# Mutating a minibinder against LptC

The surface covered by the binder was the exposed edge of a β-sheet, with its neighbouring strands and loops, on the lipopolysaccharide export protein LptC from Ignavibacteriota. All structures and effects described here were predicted, and none was measured.

Target sequence: MKSFSRWWFAAAFLVCGCEDKTQPSVTSTVDSRTLPQQESWNSTIVVSDSGRISAIIEAGYIRVSELSRQTQMSNGVKVRFFNRDGMESSLLTSEEGSVDELTNNLEARKNVVVVSSDSSKMITEKLYWDNQRQLIHTPEYVQITSAKDRLQGHGFESDQSLKHYRIFRVTGQTQTD

Starting 71-residue binder: SNYSMEAEYKMEVTKLMPGRYRAMVNVLQIVREDGVEEKRPYNVIVLIKAKSEEEVIEIALAWFREEGIIP

Computed backbone of the complex, before any changes:
């Protein structure tokens, strides 16, 4: 086993708060070991590319597999996507998901909902984030609602903010105003 | 006033491939107010494209400070 473990000691001090009865104190680090598969509850995954945070993922349960380089998520998944200005561009929720740690590709599964900052909304059962292309996509059935239209169809791709999207096989369209 | 906040953390950094790292971080935030101590756990995985392990640590700690997880 490599152990893919490296121990880092870091002291984090608080605290300006010297108005109380105690001085700032030294934070200690507790050693741990990397196992082939690790579990975590109520956990956050921070995804960063080139020094910018592109997504923050929260999940009720996470399992990391060293062999597959996959982080599996369940018990509720929430993904906050950020644009280049650091502003939240959309919010994804689902019941389950996974992250490919080598690519930062994301898969969201079961009751997937994406809501953009301009309130466009897309619903599907399975959605993929292609990190290299910066696109969300699915071959599944989708429903997307905007200020003007509600569209349904099979196969979808879009930017993360749902501003530029394509439905491959449209099966329905109605105006929403 | 009797407020203070400090944090204990451990961080395990793994190089997944050249330029890509995972940091697994467990933080225990310790808040004391008026003689009452509360411990708040945070479990964070940082998946990051970075040049070195040192850069991963810097980015992770900066984020924890910005979020108020560590002082």
């Amino acid at each position: 086993m490599k152990s893919f473990s490296r121990w880092w000691f870091a002291a984090a001090f608080l605290v300006c708060g010297c108005e109380d009865k105690t001085q700032p104190s030294v934070t200690s680090t507790v050693d741990s070991r990397t196992l082939p598969q690790q579990e975590s509850w109520n956990s956050t995954i921070v995804v960063s590319d080139s020094g910018r945070i592109s997504a923050i993922i929260e999940a009720g349960y996470i399992r990391v597999s060293e062999l597959s380089r996959q982080t599996q998520m369940s018990n509720g998944v929430k993904v906050r996507f950020f644009n280049r200005d650091g502003m939240e561009s959309s919010l994804l929720t689902s019941e389950e998901g996974s992250v490919d740690e080598l690519t930062n590709n994301l898969e969201a599964r079961k009751n997937v909902v994406v809501v953009s900052s301009d309130s466009s909304k897309m619903i599907t059962e399975k959605l993929y984030w292609d990190n290299q292309r910066q696109l969300i996509h699915t071959p599944e059935y989708v429903q997307i609602t905007s200020a003007k239209d509600r569209l349904q169809g099979h196969g979808f791709e879009s930017d993360q903010s749902l501003k530029h999207y394509r439905i491959f096989r449209v099966t329905g369209q109605t105006q929403t105003d | 006033s009797n407020y203070s906040m400090e944090a204990e953390y451990k961080m395990e950094v793994t190089k997944l491939m050249p330029g890509r790292y995972r940091a697994m971080v467990n933080v225990l935030q310790i808040v004391r107010e008026d003689g009452v101590e509360e411990k708040r756990p945070y479990n964070v995985i940082v998946l990051i494209k970075a040049k070195s392990e040192e850069e991963v640590i810097e980015i992770a700690l900066a984020w924890f400070r910005e979020e108020g997880i560590i002082p």

The binder's third strand paired with target T44, V46 and S48 through backbone hydrogen bonds. From its second strand, R20 formed a salt bridge with target D49, and R22 with target E66 and E101. Its first strand and its helix made further contacts. Each round mutated the running best, initially this design, and mutation names always refer to the binder.

## Round 1: N2Q+Y3W+K49R

Binder N2 and Y3 made no lasting target contact, while K49, on the third strand, shared a backbone hydrogen bond with target S48. The variant looked like a worse predicted binder than the running best. Q2 and W3 found no partner, and R49 only grazed target S48, D49 and S50. Arginine has the same backbone groups as lysine, so the lost bond may reflect a displaced strand end.

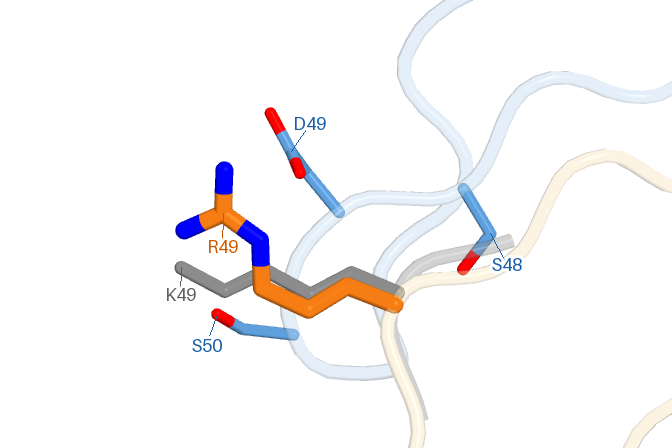
K49R beside target S48, D49 and S50, with the old side chain gray, the new one orange and target residues blue. These views use one predicted model apiece and draw its polar contacts as dashes; the description keeps to bonds found in a majority of the models.

## Round 2: M5V+E12I+E53G

On the first strand, binder M5 brushed target L14 and E12 hydrogen-bonded to target S5; helix residue E53 formed a salt bridge with target R6. Predicted affinity came out far behind the running best. None of the replacements held a contact, and the binder moved, losing its touch on target W8 and R69. Removing two polar links could have contributed, as could glycine's tendency to loosen a helix.

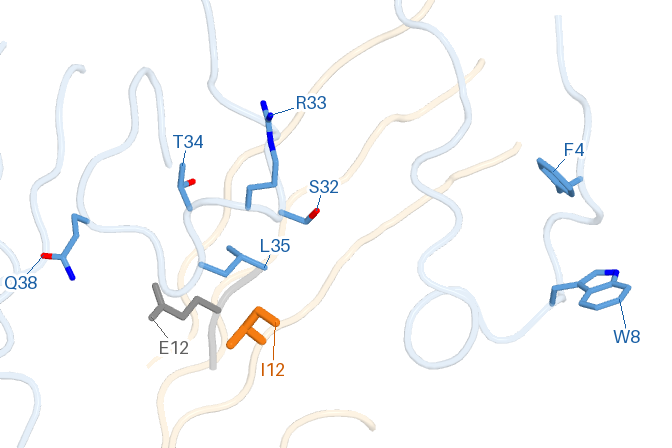
E12I with target residues including W8, L35 and Q38.

## Round 3: E12K+K15S+I70W

Binder E12 gave up its hydrogen bond to target S5 here too; K15 had skimmed target R69, and loop residue I70 had no regular partner. The predicted consequence for complex formation was a loss. The binder docked differently, with K12 just reaching target T27 and Q38, and S15 and W70 unengaged. Charge reversal at position 12 was a possible, unisolated cause.

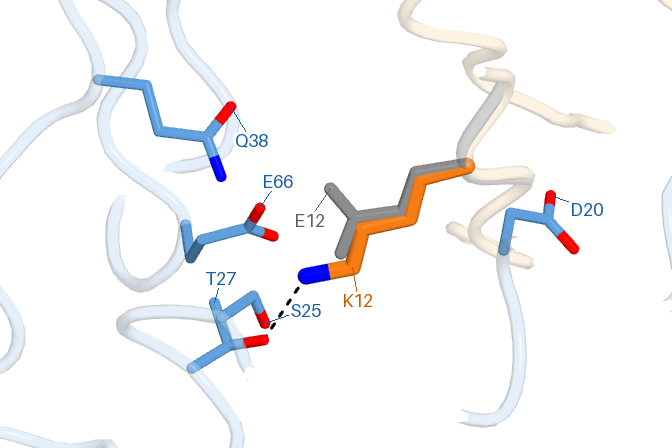
E12K near target T27 and Q38, with the old binder overlaid on the new pose.

## Round 4: E12F+L16V+I70A

These mutations replaced binder E12, the partner of target S5, along with L16, which lay against target R69 and E101, and the unengaged I70. The variant looked like a weaker binder in the model. F12 settled against target T27, V16 kept only E101, and A70 stayed free. The binder slid away from target W8 and A10, and the new aromatic contact apparently did not compensate.

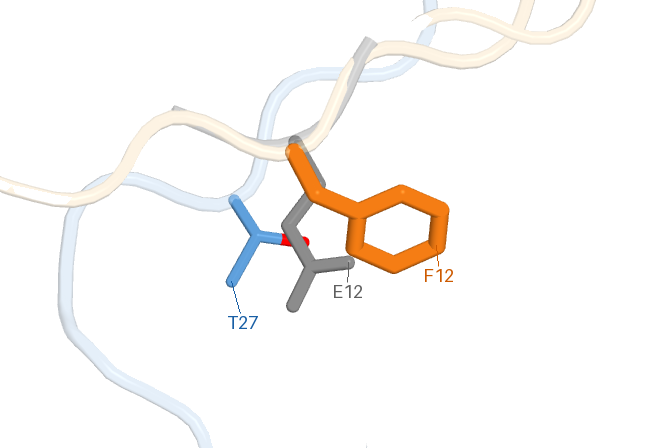
E12F beside target T27, with the old binder overlaid on the new pose.

## Round 5: E12Q+L28F+I48V

Binder E12 still bonded to target S5, second-strand L28 made no lasting contact, and third-strand I48 rested on target S48. Computed affinity came out ahead, and this variant became the running best. Q12 hydrogen-bonded to target Q38, F28 stayed off the target, and V48 kept the S48 contact. An uncharged amide suits a glutamine partner, and valine might fit the strand edge more easily, but no mutation could yet be credited alone.

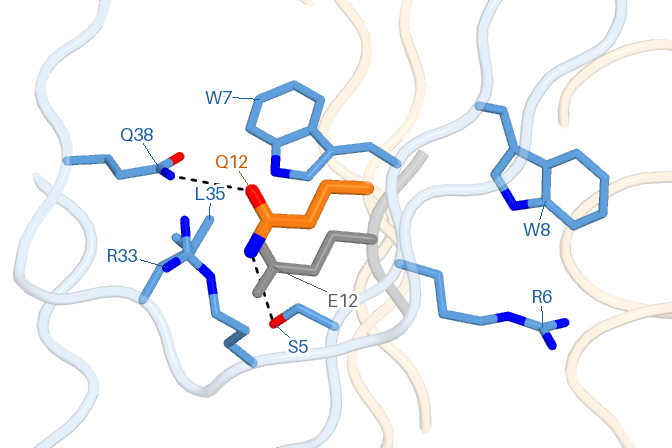
E12Q with target residues including S5 and Q38.

## Round 6: E53Y

In the new running best, binder E53 no longer held a target contact. Mutating it brought a predicted loss for complex formation. Y53 found no partner either, but the binder moved and its N43 lost a hydrogen bond to the backbone of target W41. The effect was presumably indirect.

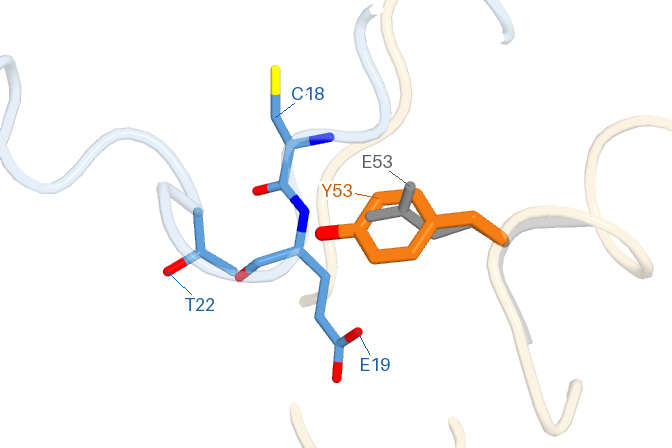
E53Y near target C18, E19 and T22, with the old binder overlaid on the new pose.

## Round 7: M5W

Binder M5 was by now also clear of the target. The tryptophan variant looked like a worse predicted binder than the running best. W5 made no lasting contact, and although the binder repositioned, the contacts did not explain the result.

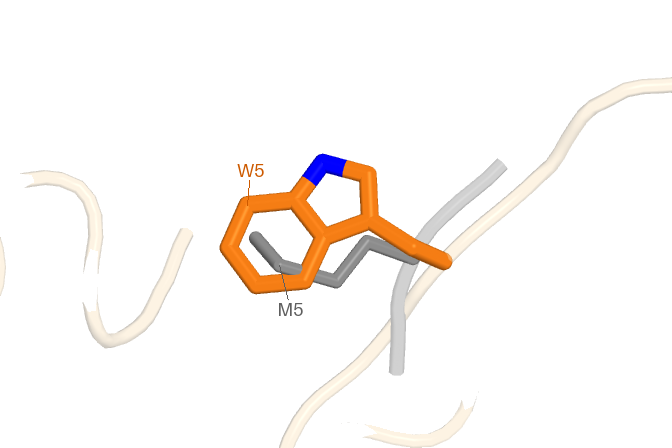
M5W, with the old binder overlaid on the new pose and no target residue close enough to draw.

## Round 8: A7I+L16Y+K49R

Binder A7 was unengaged, L16 leaned on target E101, and K49 bonded to the backbone of target S48 while touching D49. Modelled affinity fell far behind. No reliable placement emerged, so new contacts could not be read. K49R had now appeared in two losing variants, which made it suspect, though the added bulk at 7 and 16 might also have mattered.

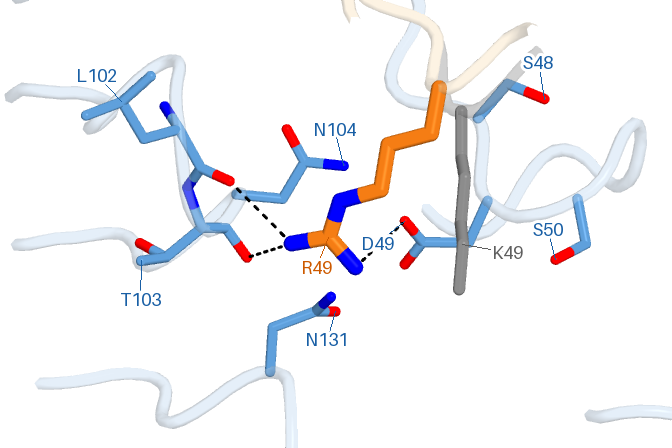
K49R with target residues including S48, D49 and S50.

## Round 9: E8R+Q12W+R22I

Binder E8 had no regular partner and Q12 bonded to target Q38. R22 lay across target V64 and E101, forming salt bridges with E66 and E101. The predicted effect on complex formation was a large loss. R8 stayed free, W12 grazed target T29, D31 and L35, and I22 met target L35. As the binder moved, its R20 gained hydrogen bonds to target E101 and N104, but its N43 left target W41 and S43. Isoleucine cannot balance two carboxylates, so the missing salt bridges were the likeliest cause.

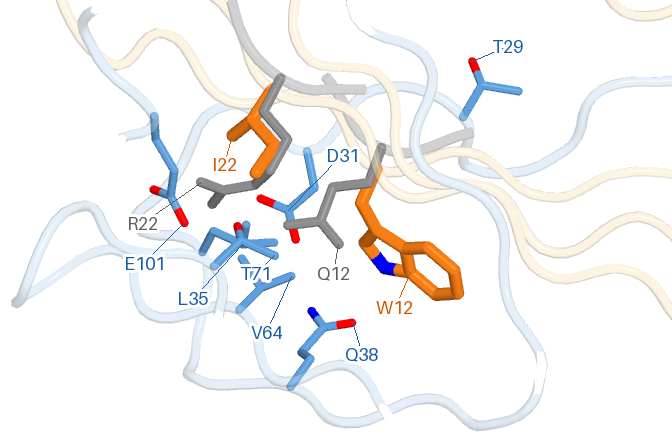
R22I and Q12W with target residues including L35, Q38, V64 and E101.

## Round 10: V48I

This restored the original isoleucine where binder V48 sat against target S48. The variant looked like a far worse binder in the prediction. I48 made only glancing contact with S48, and binder N43 lost its bond to target W41. One extra methylene group apparently fitted poorly here, suggesting that I48V had contributed in round 5.

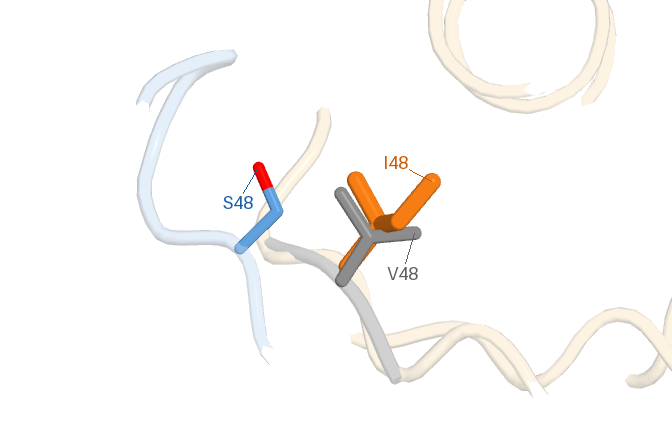
V48I beside target S48.

## Round 11: Q12A

Alanine removed the amide through which binder Q12 bonded to target Q38. Predicted affinity came out about even, and Q12 was retained. A12 just brushed target T34, and binder M24 also left Q38 as the binder adjusted. The hydrogen bond therefore seemed dispensable, perhaps because water satisfies exposed amides equally well.

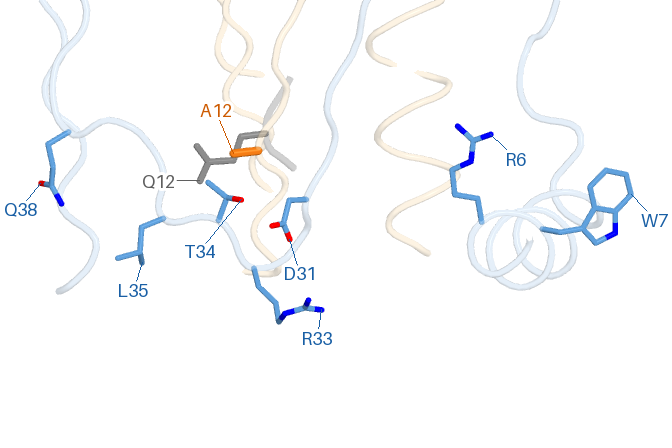
Q12A with target residues including T34 and Q38.

## Round 12: V46F

Binder V46, midway along the pairing strand, only skimmed the target's own V46. The computed result for complex formation was a gain, and the variant became the running best. F46 lay properly against target V46, although binder N43 lost its contacts with target W41 and S43 as the binder resettled. The larger nonpolar side chain probably covered hydrophobic surface that valine could hardly reach.

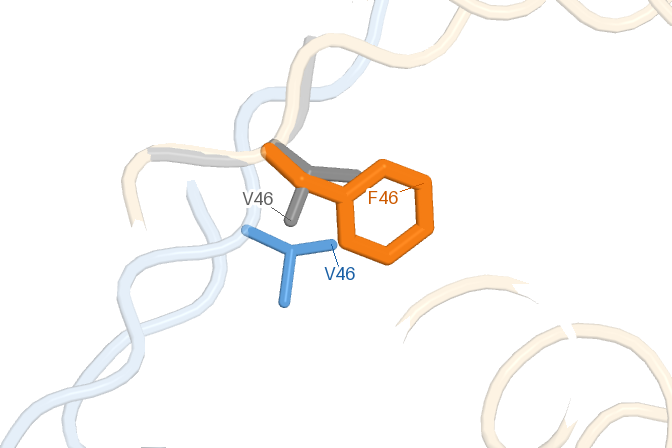
V46F beside target V46.

## Round 13: Y42H

Binder Y42, early in the third strand, had no lasting target contact. The variant looked neither better nor worse in predicted binding and was set aside. H42 also stayed free, consistent with a tolerant position, while a change in placement brought binder M24 against target V64.

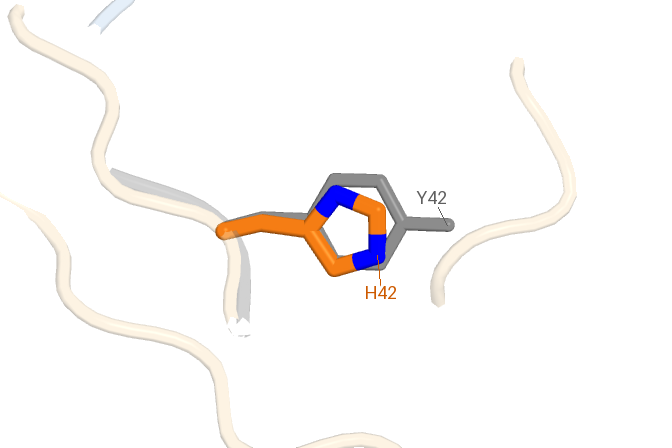
Y42H, with the old binder overlaid on the new pose and no target residue close enough to draw.

## Round 14: T14R+M17D+F46Y

Binder T14 grazed target R69, M17 rested on target L102, and F46 covered target V46. Predicted affinity came out far behind the running best. R14 formed a salt bridge with target E66 and Y46 kept the V46 contact, but D17 scarcely reached L102. In the altered placement, binder L16 gained a backbone hydrogen bond to target R69, and binder V44 left target T44. A carboxylate beside leucine was a plausible liability, though tyrosine's hydroxyl or the new arginine could have shared the blame.

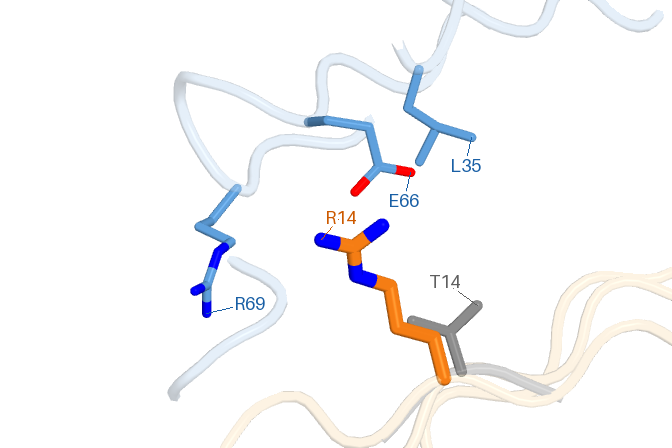
T14R with target L35, E66 and R69.

## Round 15: S1D+V48L+I59A

Binder S1 was free, V48 sat against target S48, and helix residue I59 brushed that same serine. The model showed essentially no difference in complex formation, and the running best stood. L48 kept the contact, while D1 and A59 made none. Binder M24 reached target V64, but binder R22 lay less closely against target E101 and binder W63 left target I53. Size alone thus seemed not to explain round 10: leucine branches differently from isoleucine, and A59 may have made room.

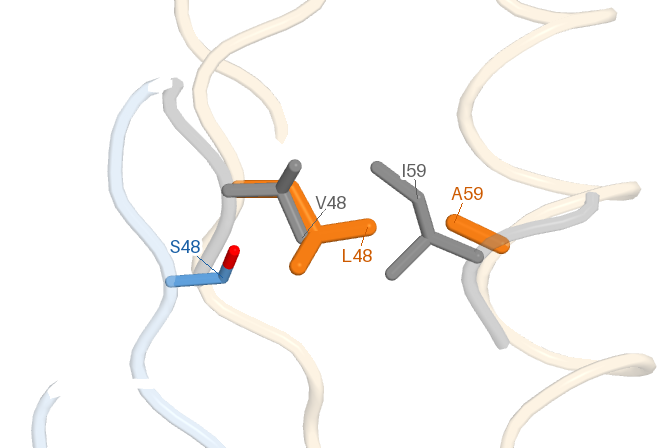
V48L and I59A with target S48.

## Round 16: E66K

The binder's own E66, in its helix, held no target contact. The variant looked about as good a predicted binder as the running best and was not kept. K66 remained unengaged despite some movement of the binder, so charge here probably mattered little.

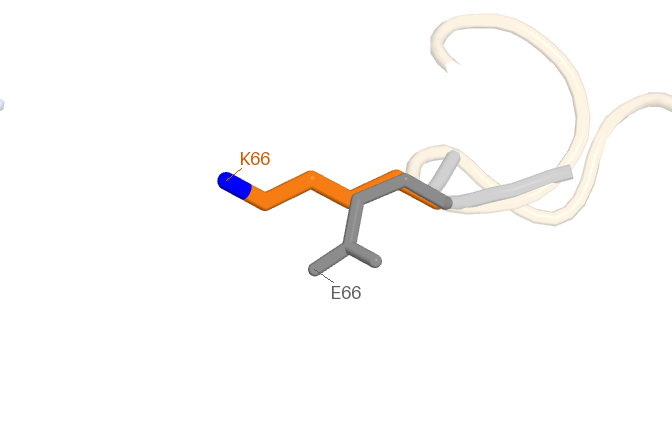
E66K, with the old binder overlaid on the new pose and no target residue close enough to draw.

## Round 17: M17I+P41L+Y42H

Binder M17 lay against target L102, while P41 and Y42 had no regular partners. Computed affinity came out ahead, making this the running best. I17 kept the L102 contact, L41 and H42 stayed free, and binder N43 regained target W41 and S43 as the binder resettled. Since Y42H alone had been neutral, the gain probably involved the other mutations. Isoleucine offers leucine a firmer nonpolar partner, and removing proline might have relaxed the pairing strand.

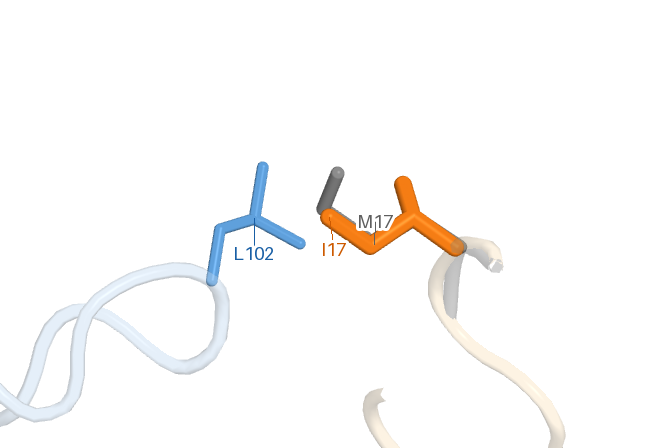
M17I beside target L102, with the old binder overlaid on the new pose.

## The resulting design

The overall best came from round 17 and carried E12Q+M17I+L28F+P41L+Y42H+V46F+I48V. It was predicted to bind far better than the starting design, with a confidently modelled interface.

Final sequence: SNYSMEAEYKMQVTKLIPGRYRAMVNVFQIVREDGVEEKRLHNVIFLVKAKSEEEVIEIALAWFREEGIIP

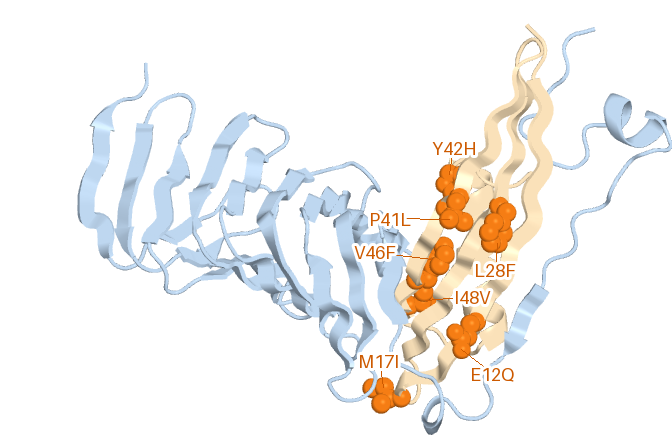
The whole final complex, with the target pale blue, the binder pale orange and side chains that differ from the start as orange spheres.

## What the predictions favor

The predictions favored a binder whose residues 43 to 49 paired with target T44, V46 and S48, supported by nonpolar side chains. Binder I45 and L47 met target I45, with L47 also reaching V99 and E101, while helix residue W63 covered target V46, I53 and I56. The clearest single-mutation preferences were phenylalanine over valine at binder 46 and valine over isoleucine at 48; leucine at 48 was tolerated in a variant that also carried I59A.

Beside the strand, the favored design placed arginines at binder 20 and 22, facing target D49, E66 and E101, and a hydrophobic residue at 17 against target L102. Position 20 was never varied, and 17 and 22 only in combinations. Binder 12, 42 and 66 each tolerated a substitution.

Isoleucine at 48, tryptophan at 5 and tyrosine at 53 were each disfavored alone. K49R, R22I and M17D also looked worth avoiding, although each was seen only alongside other mutations.